Client: The target is the circularly permuted BMC domain of EutL, a microcompartment shell protein from Escherichia coli.

Target sequence: QWANDAQDTAFLAHVVSRTGSYLSSTAGITLGDPMAYLVAPPLEATYGIDAALKSADVQLATYVPPPSETNYSAAFLTGSQAACKAACNAFTDAVLEIARNP

Starting antibody Fv: VH: QVQLQQSGPRLVRPSQTLSLTCAISGDSISSSRSIWSWIRQSPSRGLEWLGRTYLGEQWVDDYAVSVKSRITVNPDTSRNQFTLQLNSVTPEDTALYYCARNGGGYAASFRAFAYWGQGTLVTVSS VL: QSALTQPASVSGSPGQSITISCTGTSSDVGDDAFFSWYQQHPDKAPKVLLYEDPLRPSGVSSRFSGSKSGNTASLTISGLQAEDQADYHCSSYEDDDVPVFGGGTKLTVL

A model of the two together, with the target as the first chain:
Amino acid sequence: QWANDAQDTAFLAHVVSRTGSYLSSTAGITLGDPMAYLVAPPLEATYGIDAALKSADVQLATYVPPPSETNYSAAFLTGSQAACKAACNAFTDAVLEIARNP
Amino acid sequence: QVQLQQSGPRLVRPSQTLSLTCAISGDSISSSRSIWSWIRQSPSRGLEWLGRTYLGEQWVDDYAVSVKSRITVNPDTSRNQFTLQLNSVTPEDTALYYCARNGGGYAASFRAFAYWGQGTLVTVSS
Amino acid sequence: QSALTQPASVSGSPGQSITISCTGTSSDVGDDAFFSWYQQHPDKAPKVLLYEDPLRPSGVSSRFSGSKSGNTASLTISGLQAEDQADYHCSSYEDDDVPVFGGGTKLTVL
Repeated sequence: QWANDAQDTAFLAHVVSRTGSYLSSTAGITLGDPMAYLVAPPLEATYGIDAALKSADVQLATYVPPPSETNYSAAFLTGSQAACKAACNAFTDAVLEIARNP
Repeated sequence: QVQLQQSGPRLVRPSQTLSLTCAISGDSISSSRSIWSWIRQSPSRGLEWLGRTYLGEQWVDDYAVSVKSRITVNPDTSRNQFTLQLNSVTPEDTALYYCARNGGGYAASFRAFAYWGQGTLVTVSS
Repeated sequence: QSALTQPASVSGSPGQSITISCTGTSSDVGDDAFFSWYQQHPDKAPKVLLYEDPLRPSGVSSRFSGSKSGNTASLTISGLQAEDQADYHCSSYEDDDVPVFGGGTKLTVL
């Protein structure tokens, strides 16, 4: 599921229910495991990833911190499908909260 | 910071093997989640992804169906480079060949080709 | 034949907005498919403009925006400038992340 930039803040919080060979290898998780794929600008991502890890039974598989070739940071989290969905919701709420209260 | 430098011959005769090399600086070919691809461009076909190699638990290769019977992409970890071999070329293989990277430390763009080599125009002709 | 269909050419005048479409013809253009857009000036390698649908790399103007509806991705260029004259390519990952490219669109700025 894609999320549009509501406050000039682009972000992505997406659940992959069953990772294939490319996504599992890219994220560093077991083939077929669920994944939460989180992307936001660096400050929003830091805050949102922390919120996701605290709010859901997920583990951080890969984190791409700033600086990068883009103005975004990313994280791949893994856990049950339900936990990944909860993590995406927590991330989205956190990122949107920052966008409303910059 | 990441740079891809291509080398190889620009004229290849029909039925021969096209061989190109892409040297990597600013990153390791074995770096986690980096994917190393060859892409070509011609007026008739536009951009055409040919194949890739990347290191998972072991090296993985994926090739486009159109060239799968003739292509090999090989990593060379000791020289930090990867190569394209395309066998049995015909004039239809005449194109501008690029190496490119996606993934790696490139946040949120593991599906995008953010780094490209300079391109090598390869002509297949008698 | 490309799995992604783009118009062969589009044109616009300076200051206008234009939109370039990219339509997938495969059932694999779904929730796990993401689109990227590349700008290519003559004799240059492609340069990524947008990835993961709406995301922009550092240094890419906010005049470039992307969206997706169904199996169609759109690149919109607002405030058209002479230097925007170039070829534009869409790409997506289909079928377990094997990448594909559209046929390309030539943008002419009149």

Consultant: All structures and binding effects here are computed by a model, not measured.

Client: I number each chain sequentially, with H: for heavy, L: for light and no prefix for the target. What does L:Y51->L + L:D97->F do?

Consultant: Computed binding stays about level. The leucine gives up the framework tyrosine's hydrogen bond and packing with T70, while the phenylalanine in CDR-L3 lies against Y22 and L23, as the aspartate does. The pose shifts, and the starting design remains the parent.

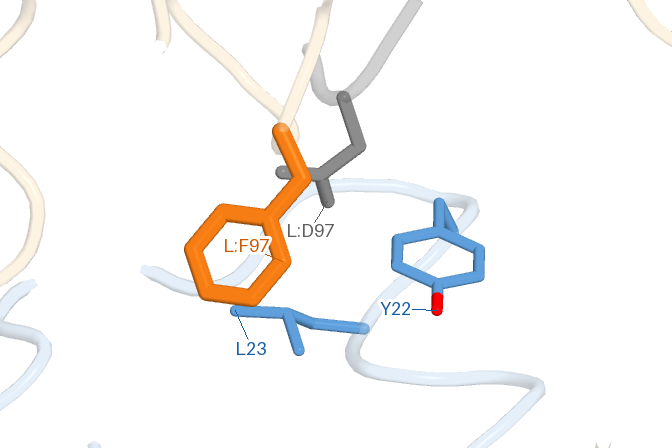
L:D97->F beside Y22 and L23, with the old side chain gray, the new one orange and target residues blue. Only one of the repeated predictions is pictured each time, with dashes for its possible hydrogen bonds; the text follows the consensus of the predictions, so the two can differ.

Client: What about H:R52->F + L:A33->I + L:S58->N?

Consultant: Predicted affinity is essentially unchanged, so the parent stays. In CDR-L2, L:N58 trades serine's hydrogen bond to the T70 backbone for bonds to the S68 and E69 backbone, perhaps an even exchange. H:F52 loses arginine's faint contact with Y22, and L:33 has no stable target contact with either side chain.

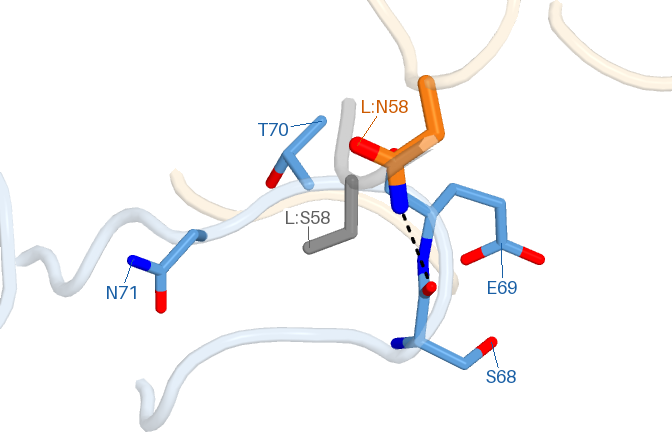
L:S58->N with target residues S68, E69, T70 and N71.

Client: How does L:P54->I fare?

Consultant: It outperforms the parent in silico by a wide margin and replaces it. The CDR-L2 proline makes no lasting contact, whereas isoleucine reaches A10 on a target strand. A branched hydrocarbon probably covers that small nonpolar patch well, and removing proline may also free the loop's backbone. Elsewhere, H:R52 settles against Y22 and L:D95 against L23.

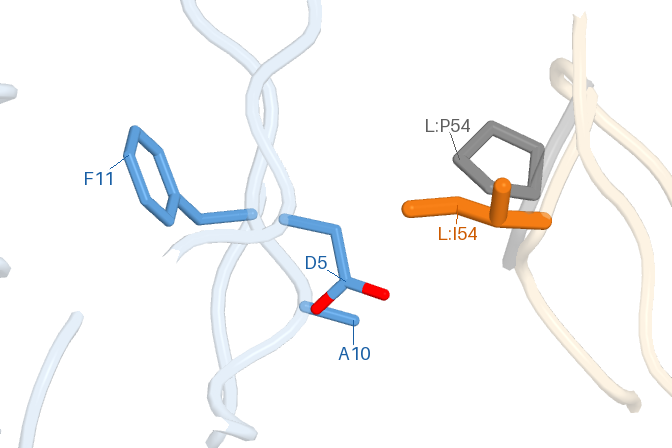
L:P54->I with target residues D5, A10 and F11.

Client: And H:R33->G + H:Y54->F + H:A108->G?

Consultant: Computed binding goes down, and none of these is kept. In CDR-H1, glycine exchanges arginine's contact with T26 for a backbone hydrogen bond to Y22. In CDR-H2, phenylalanine lies against S21, Y22 and S25 but lacks tyrosine's bond to the Y22 backbone. H:G108 in CDR-H3 retains the backbone bond to Y37. The pose moves, and the mutations cannot be judged separately.

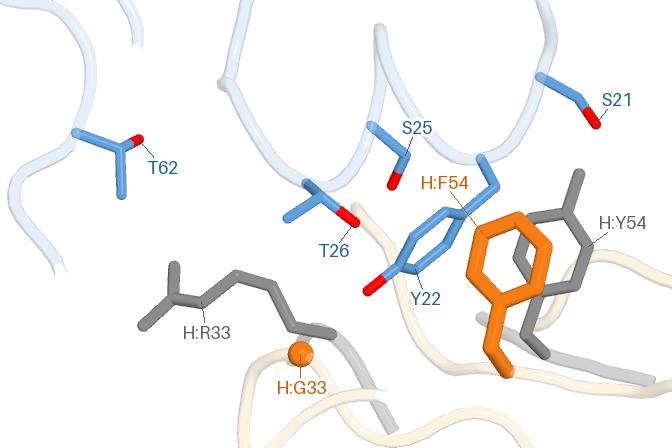
H:Y54->F and H:R33->G with target residues S21, Y22, S25, T26 and T62.

Client: What happens with H:Y54->K?

Consultant: Predicted affinity is far lower. Tyrosine rests against Y22 and bonds to its backbone, while lysine only grazes S21 and Y22. The binder repositions, and H:F110 in CDR-H3 loses Y22 too. A flexible, charged chain seems a poor substitute for a ring against this helix, so tyrosine stays.

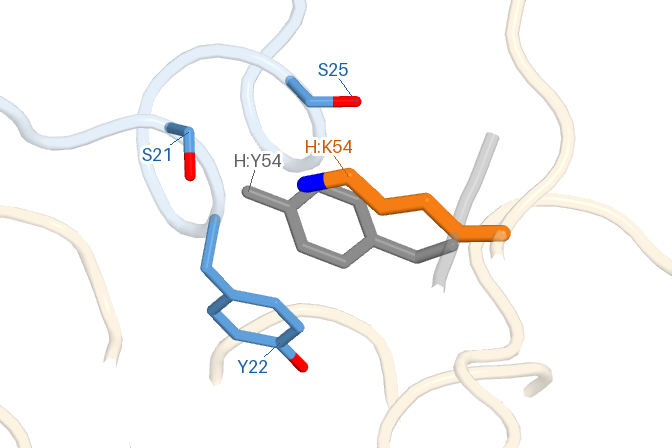
H:Y54->K with target residues S21, Y22 and S25.

Client: How about L:F34->L?

Consultant: It ties with the parent by the score and is not adopted. The CDR-L1 leucine keeps phenylalanine's contacts with L12 and H14 and adds Q1 and Y37. In the altered pose, CDR-H3 gains V39 and V64 while H:Y54 lets go of Y22, so gains and losses may cancel.

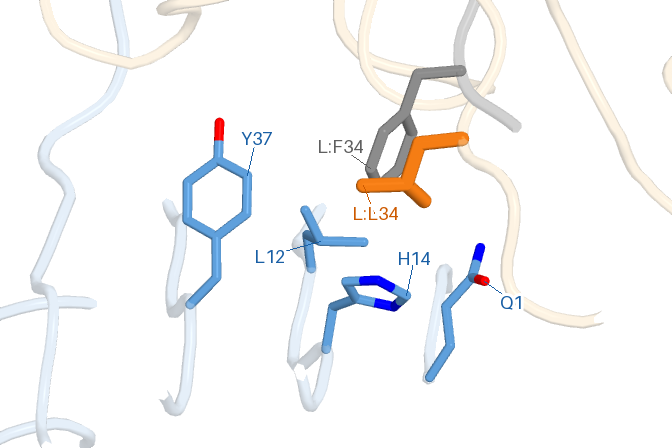
L:F34->L with target residues Q1, L12, H14 and Y37.

Client: What does L:S58->H give?

Consultant: It probably underperforms in silico, so serine stays. In the parent, serine hydrogen-bonds with S68, E69 and N71. Histidine bonds with P67, S68 and N71, but elsewhere H:F110 loses its packing against Y22 and L23. That loss of hydrophobic burial may outweigh what the larger side chain offers on the target loop.

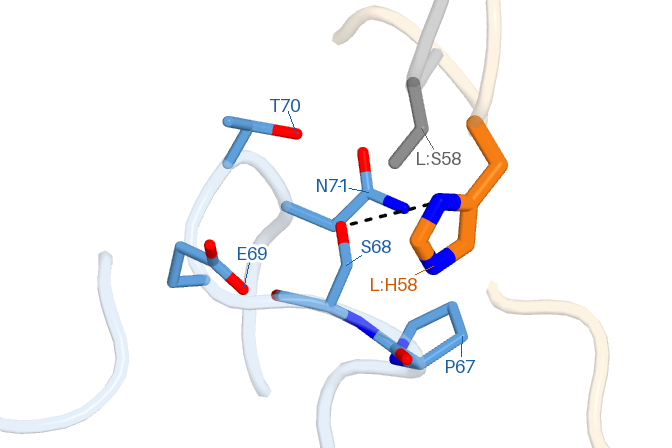
L:S58->H with the target stretch from P67 to N71.

Client: And H:R33->G + H:I35->L?

Consultant: Computed binding goes up, making this variant the parent. Both mutations lie in CDR-H1. Glycine drops arginine's contact with T26 and bonds to Y22 through its backbone, while leucine takes over isoleucine's packing against Y22. L:L55 also gains A10, although H:F110 loses its backbone bond to Y22. The pair may fit the loop more closely around that tyrosine, but neither mutation can take the credit alone.

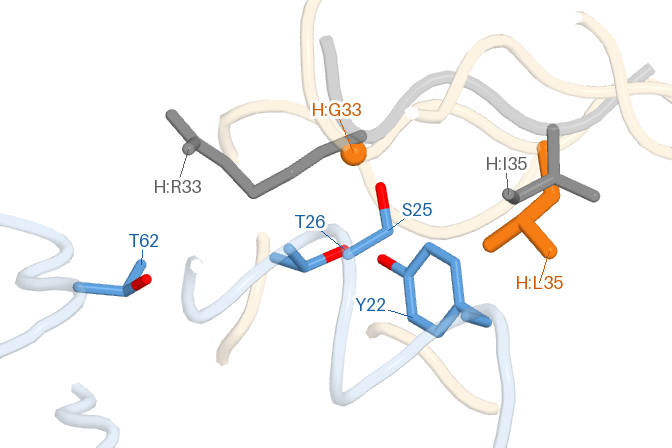
H:R33->G and H:I35->L with target residues Y22, S25, T26 and T62.

Client: What is the effect of L:D53->I?

Consultant: This variant is far inferior by the score and is dropped. The CDR-L2 aspartate lies against W2 and hydrogen-bonds to it, whereas isoleucine leaves W2 and merely brushes H14. Across the interface, H:G33 and H:Y54 lose their bonds to Y22. Although tryptophan is largely hydrophobic, it can donate a hydrogen bond, and here it appears to favor a polar partner.

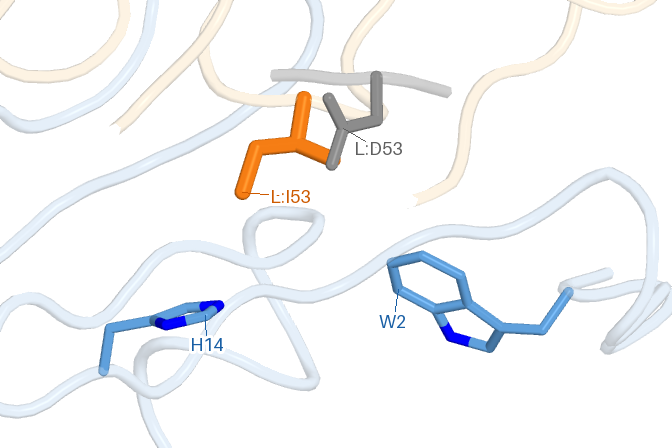
L:D53->I with target residues W2 and H14.

Client: How does H:Y54->F + L:D31->E compare?

Consultant: It performs about the same in silico, and the parent stands. Phenylalanine loses the bond to the Y22 backbone but contacts S21 and Y22. In CDR-L1, glutamate just reaches W2, where aspartate has no stable contact. A new salt bridge from H:R101 to E69 and a hydrogen bond from H:D62 to S21 may offset the missing hydroxyl.

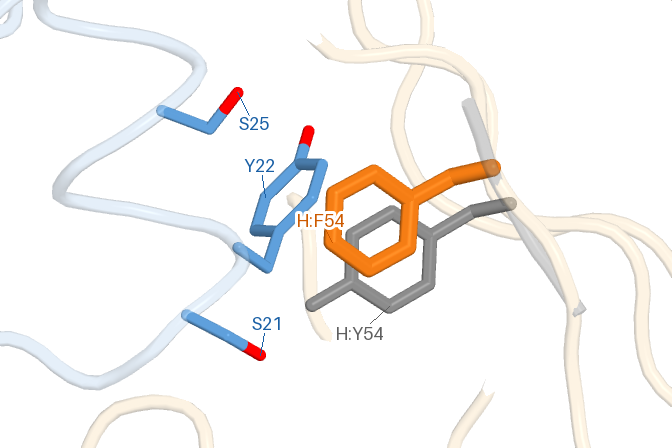
H:Y54->F with target residues S21, Y22 and S25.

Client: What about H:L35->M + H:G105->M + L:P57->D?

Consultant: Predicted affinity is higher, and all three carry forward into the new parent. Their own contacts explain little: H:M35 sits against Y22 as leucine does, H:M105 in CDR-H3 skims V64 as glycine does, and L:D57 loses proline's marginal contact with T70. Nearby, however, L:Y51 now meets Y72, and the L:R56 backbone bonds to it. Removing proline may let CDR-L2 settle there, though the variant does not isolate that effect.

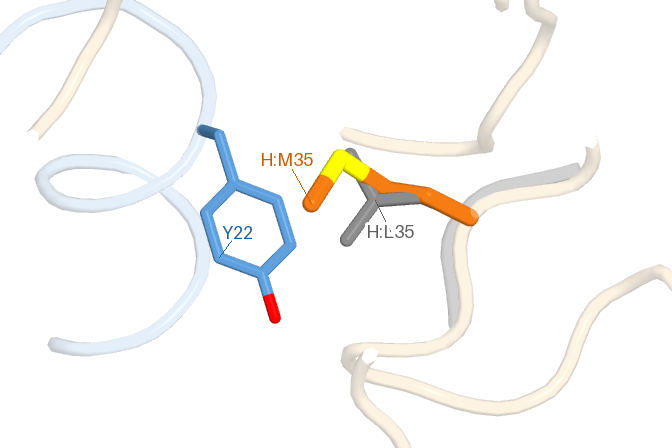
H:L35->M with target residue Y22.

Client: And L:D32->L + L:L55->Y + L:S58->T?

Consultant: Computed binding goes down sharply, so the parent is retained. L:L55 nestles among A10, F11, V39 and Y72, and tyrosine keeps only V39 and Y72, perhaps because it is too bulky. Threonine loses serine's hydrogen bond to N71. L:L32 in CDR-L1 makes firmer contact with H14 than aspartate, but the pose changes and H:A108 loses its backbone bond to Y37. Any of the three could be responsible.

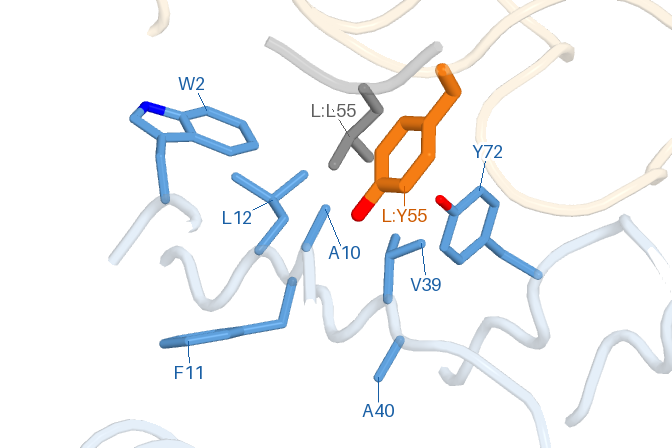
L:L55->Y with target residues including A10, F11, V39 and Y72.

Client: What comes of H:F110->I + L:L55->F?

Consultant: Predicted affinity is probably lower, and neither is kept. H:I110 holds Y22 and Y37 but misses L23, which the larger ring reaches. L:F55 keeps all of leucine's partners and adds L12, yet its neighbors L:Y51 and L:R56 lose Y72, and L:E52 loses L12. A residue can apparently gain contact at the expense of its surroundings, though either mutation may account for the result.

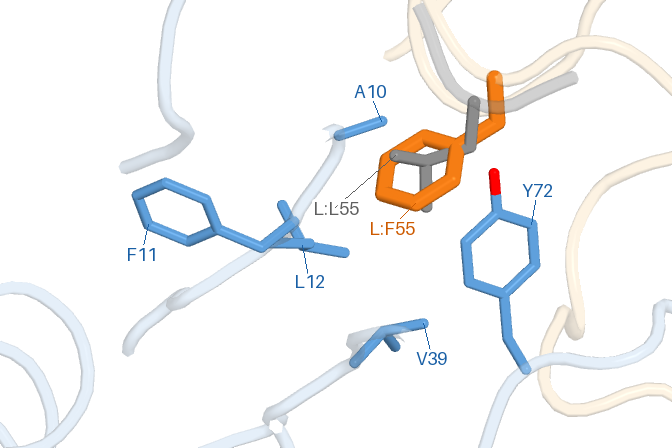
L:L55->F with target residues A10, F11, L12, V39 and Y72.

Client: How does H:Y54->I + L:R56->I do?

Consultant: It underperforms heavily in silico, leaving the parent in place. H:I54 still touches Y22 but has no hydroxyl to bond with its backbone. L:I56 loses the backbone bond to Y72 and only grazes T70, and the binder shifts. Since isoleucine has the same backbone groups as arginine, that loss suggests a change in how the loop sits.

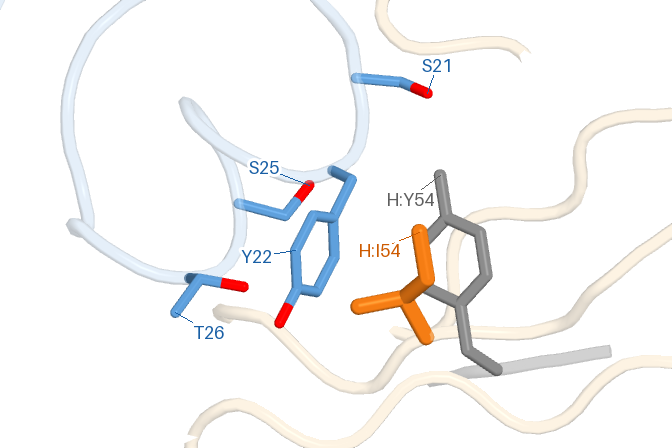
H:Y54->I with target residues S21, Y22, S25 and T26.

Client: What does H:Y54->F do alone?

Consultant: It is inferior by the score, so tyrosine stays. The ring contacts S21 and Y22, but the bond to the Y22 backbone disappears and the pose moves. H:A108 and H:F110 both lose interactions with Y37. This isolates the hydroxyl, which seems to help position this parent. The level result alongside L:D31->E, on an earlier parent, suggests that its value depends on context.

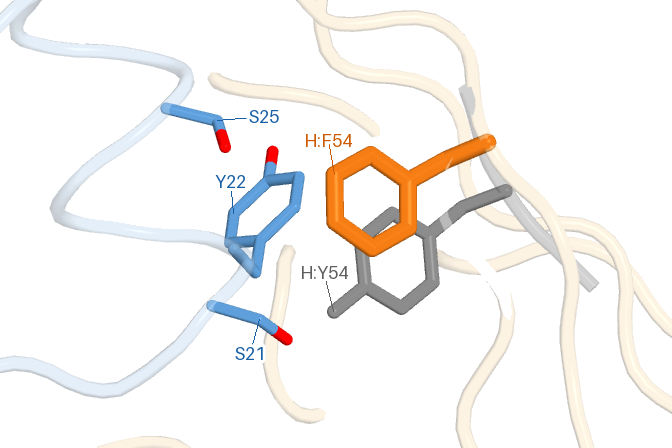
H:Y54->F beside target residues S21, Y22 and S25.

Client: And L:D96->H?

Consultant: Predicted affinity is much lower, and the mutation is dropped. The CDR-L3 aspartate hydrogen-bonds to the backbone of G20, Y22 and L23, where a target helix begins. Exposed amide groups at a helix start generally suit a small, negatively charged side chain, so it plausibly acts as a cap. Histidine makes only glancing contact with R18, G20 and L23, and in the shifted pose H:G33 and H:Y54 lose their bonds to Y22.

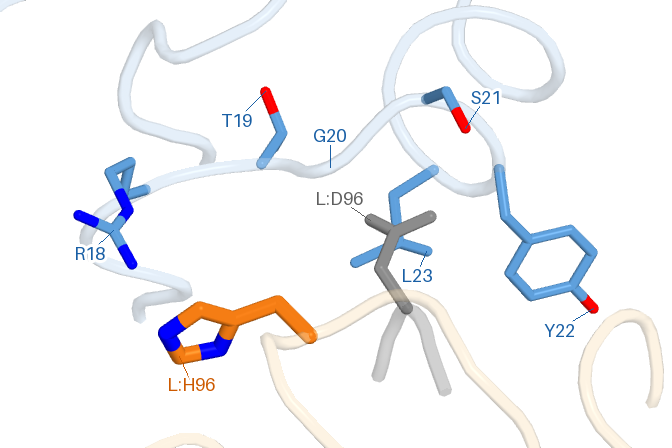
L:D96->H with the target stretch from R18 to L23.

Client: Which design ranks highest overall?

Consultant: The one carrying H:R33->G + H:I35->M + H:G105->M + L:P54->I + L:P57->D. Its predicted affinity is far higher than the starting design's, and its interface is modelled with confidence.

Its sequence: VH: QVQLQQSGPRLVRPSQTLSLTCAISGDSISSSGSMWSWIRQSPSRGLEWLGRTYLGEQWVDDYAVSVKSRITVNPDTSRNQFTLQLNSVTPEDTALYYCARNGGMYAASFRAFAYWGQGTLVTVSS VL: QSALTQPASVSGSPGQSITISCTGTSSDVGDDAFFSWYQQHPDKAPKVLLYEDILRDSGVSSRFSGSKSGNTASLTISGLQAEDQADYHCSSYEDDDVPVFGGGTKLTVL

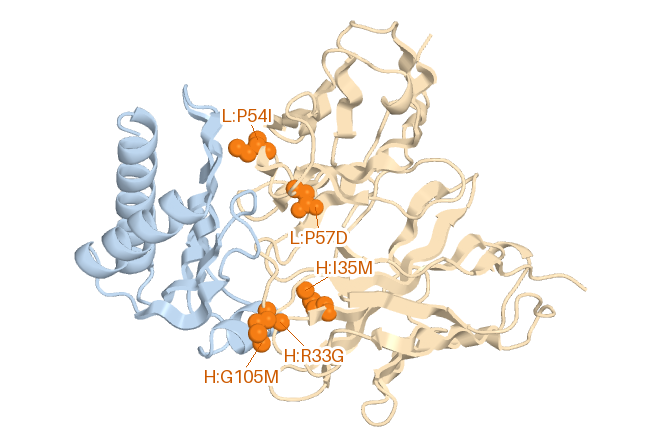
The final complex, with the target pale blue, the binder pale orange and side chains that differ from the start as orange spheres.

Client: So what does this target want from a binder?

Consultant: At the helix bearing Y22 and L23, the predictions favor hydrophobic packing combined with hydrogen bonds to the target backbone. That means aspartate at L:96, tyrosine at H:54 and probably phenylalanine at H:110. Glycine at H:33 and methionine or leucine at H:35 also fit around Y22, although their support comes only from combined mutations.

On the strands, they favor aliphatic side chains near A10: isoleucine at L:54, the clearest single gain, and probably leucine rather than an aromatic at L:55. Beside these, W2 prefers the hydrogen-bonding aspartate at L:53, while L:34 accepts phenylalanine or leucine against L12 and H14. Backbone bonds from H:A108 to Y37 and from L:R56 to Y72 complete the modelled interface, along with serine at L:58 by N71.

The predictions argue against lysine at H:54, isoleucine at L:53 and histidine at L:96, and for caution about removing the H:Y54 hydroxyl. Extra local contact is no guarantee of higher computed binding, particularly when it comes with losses at Y22, Y37 or Y72.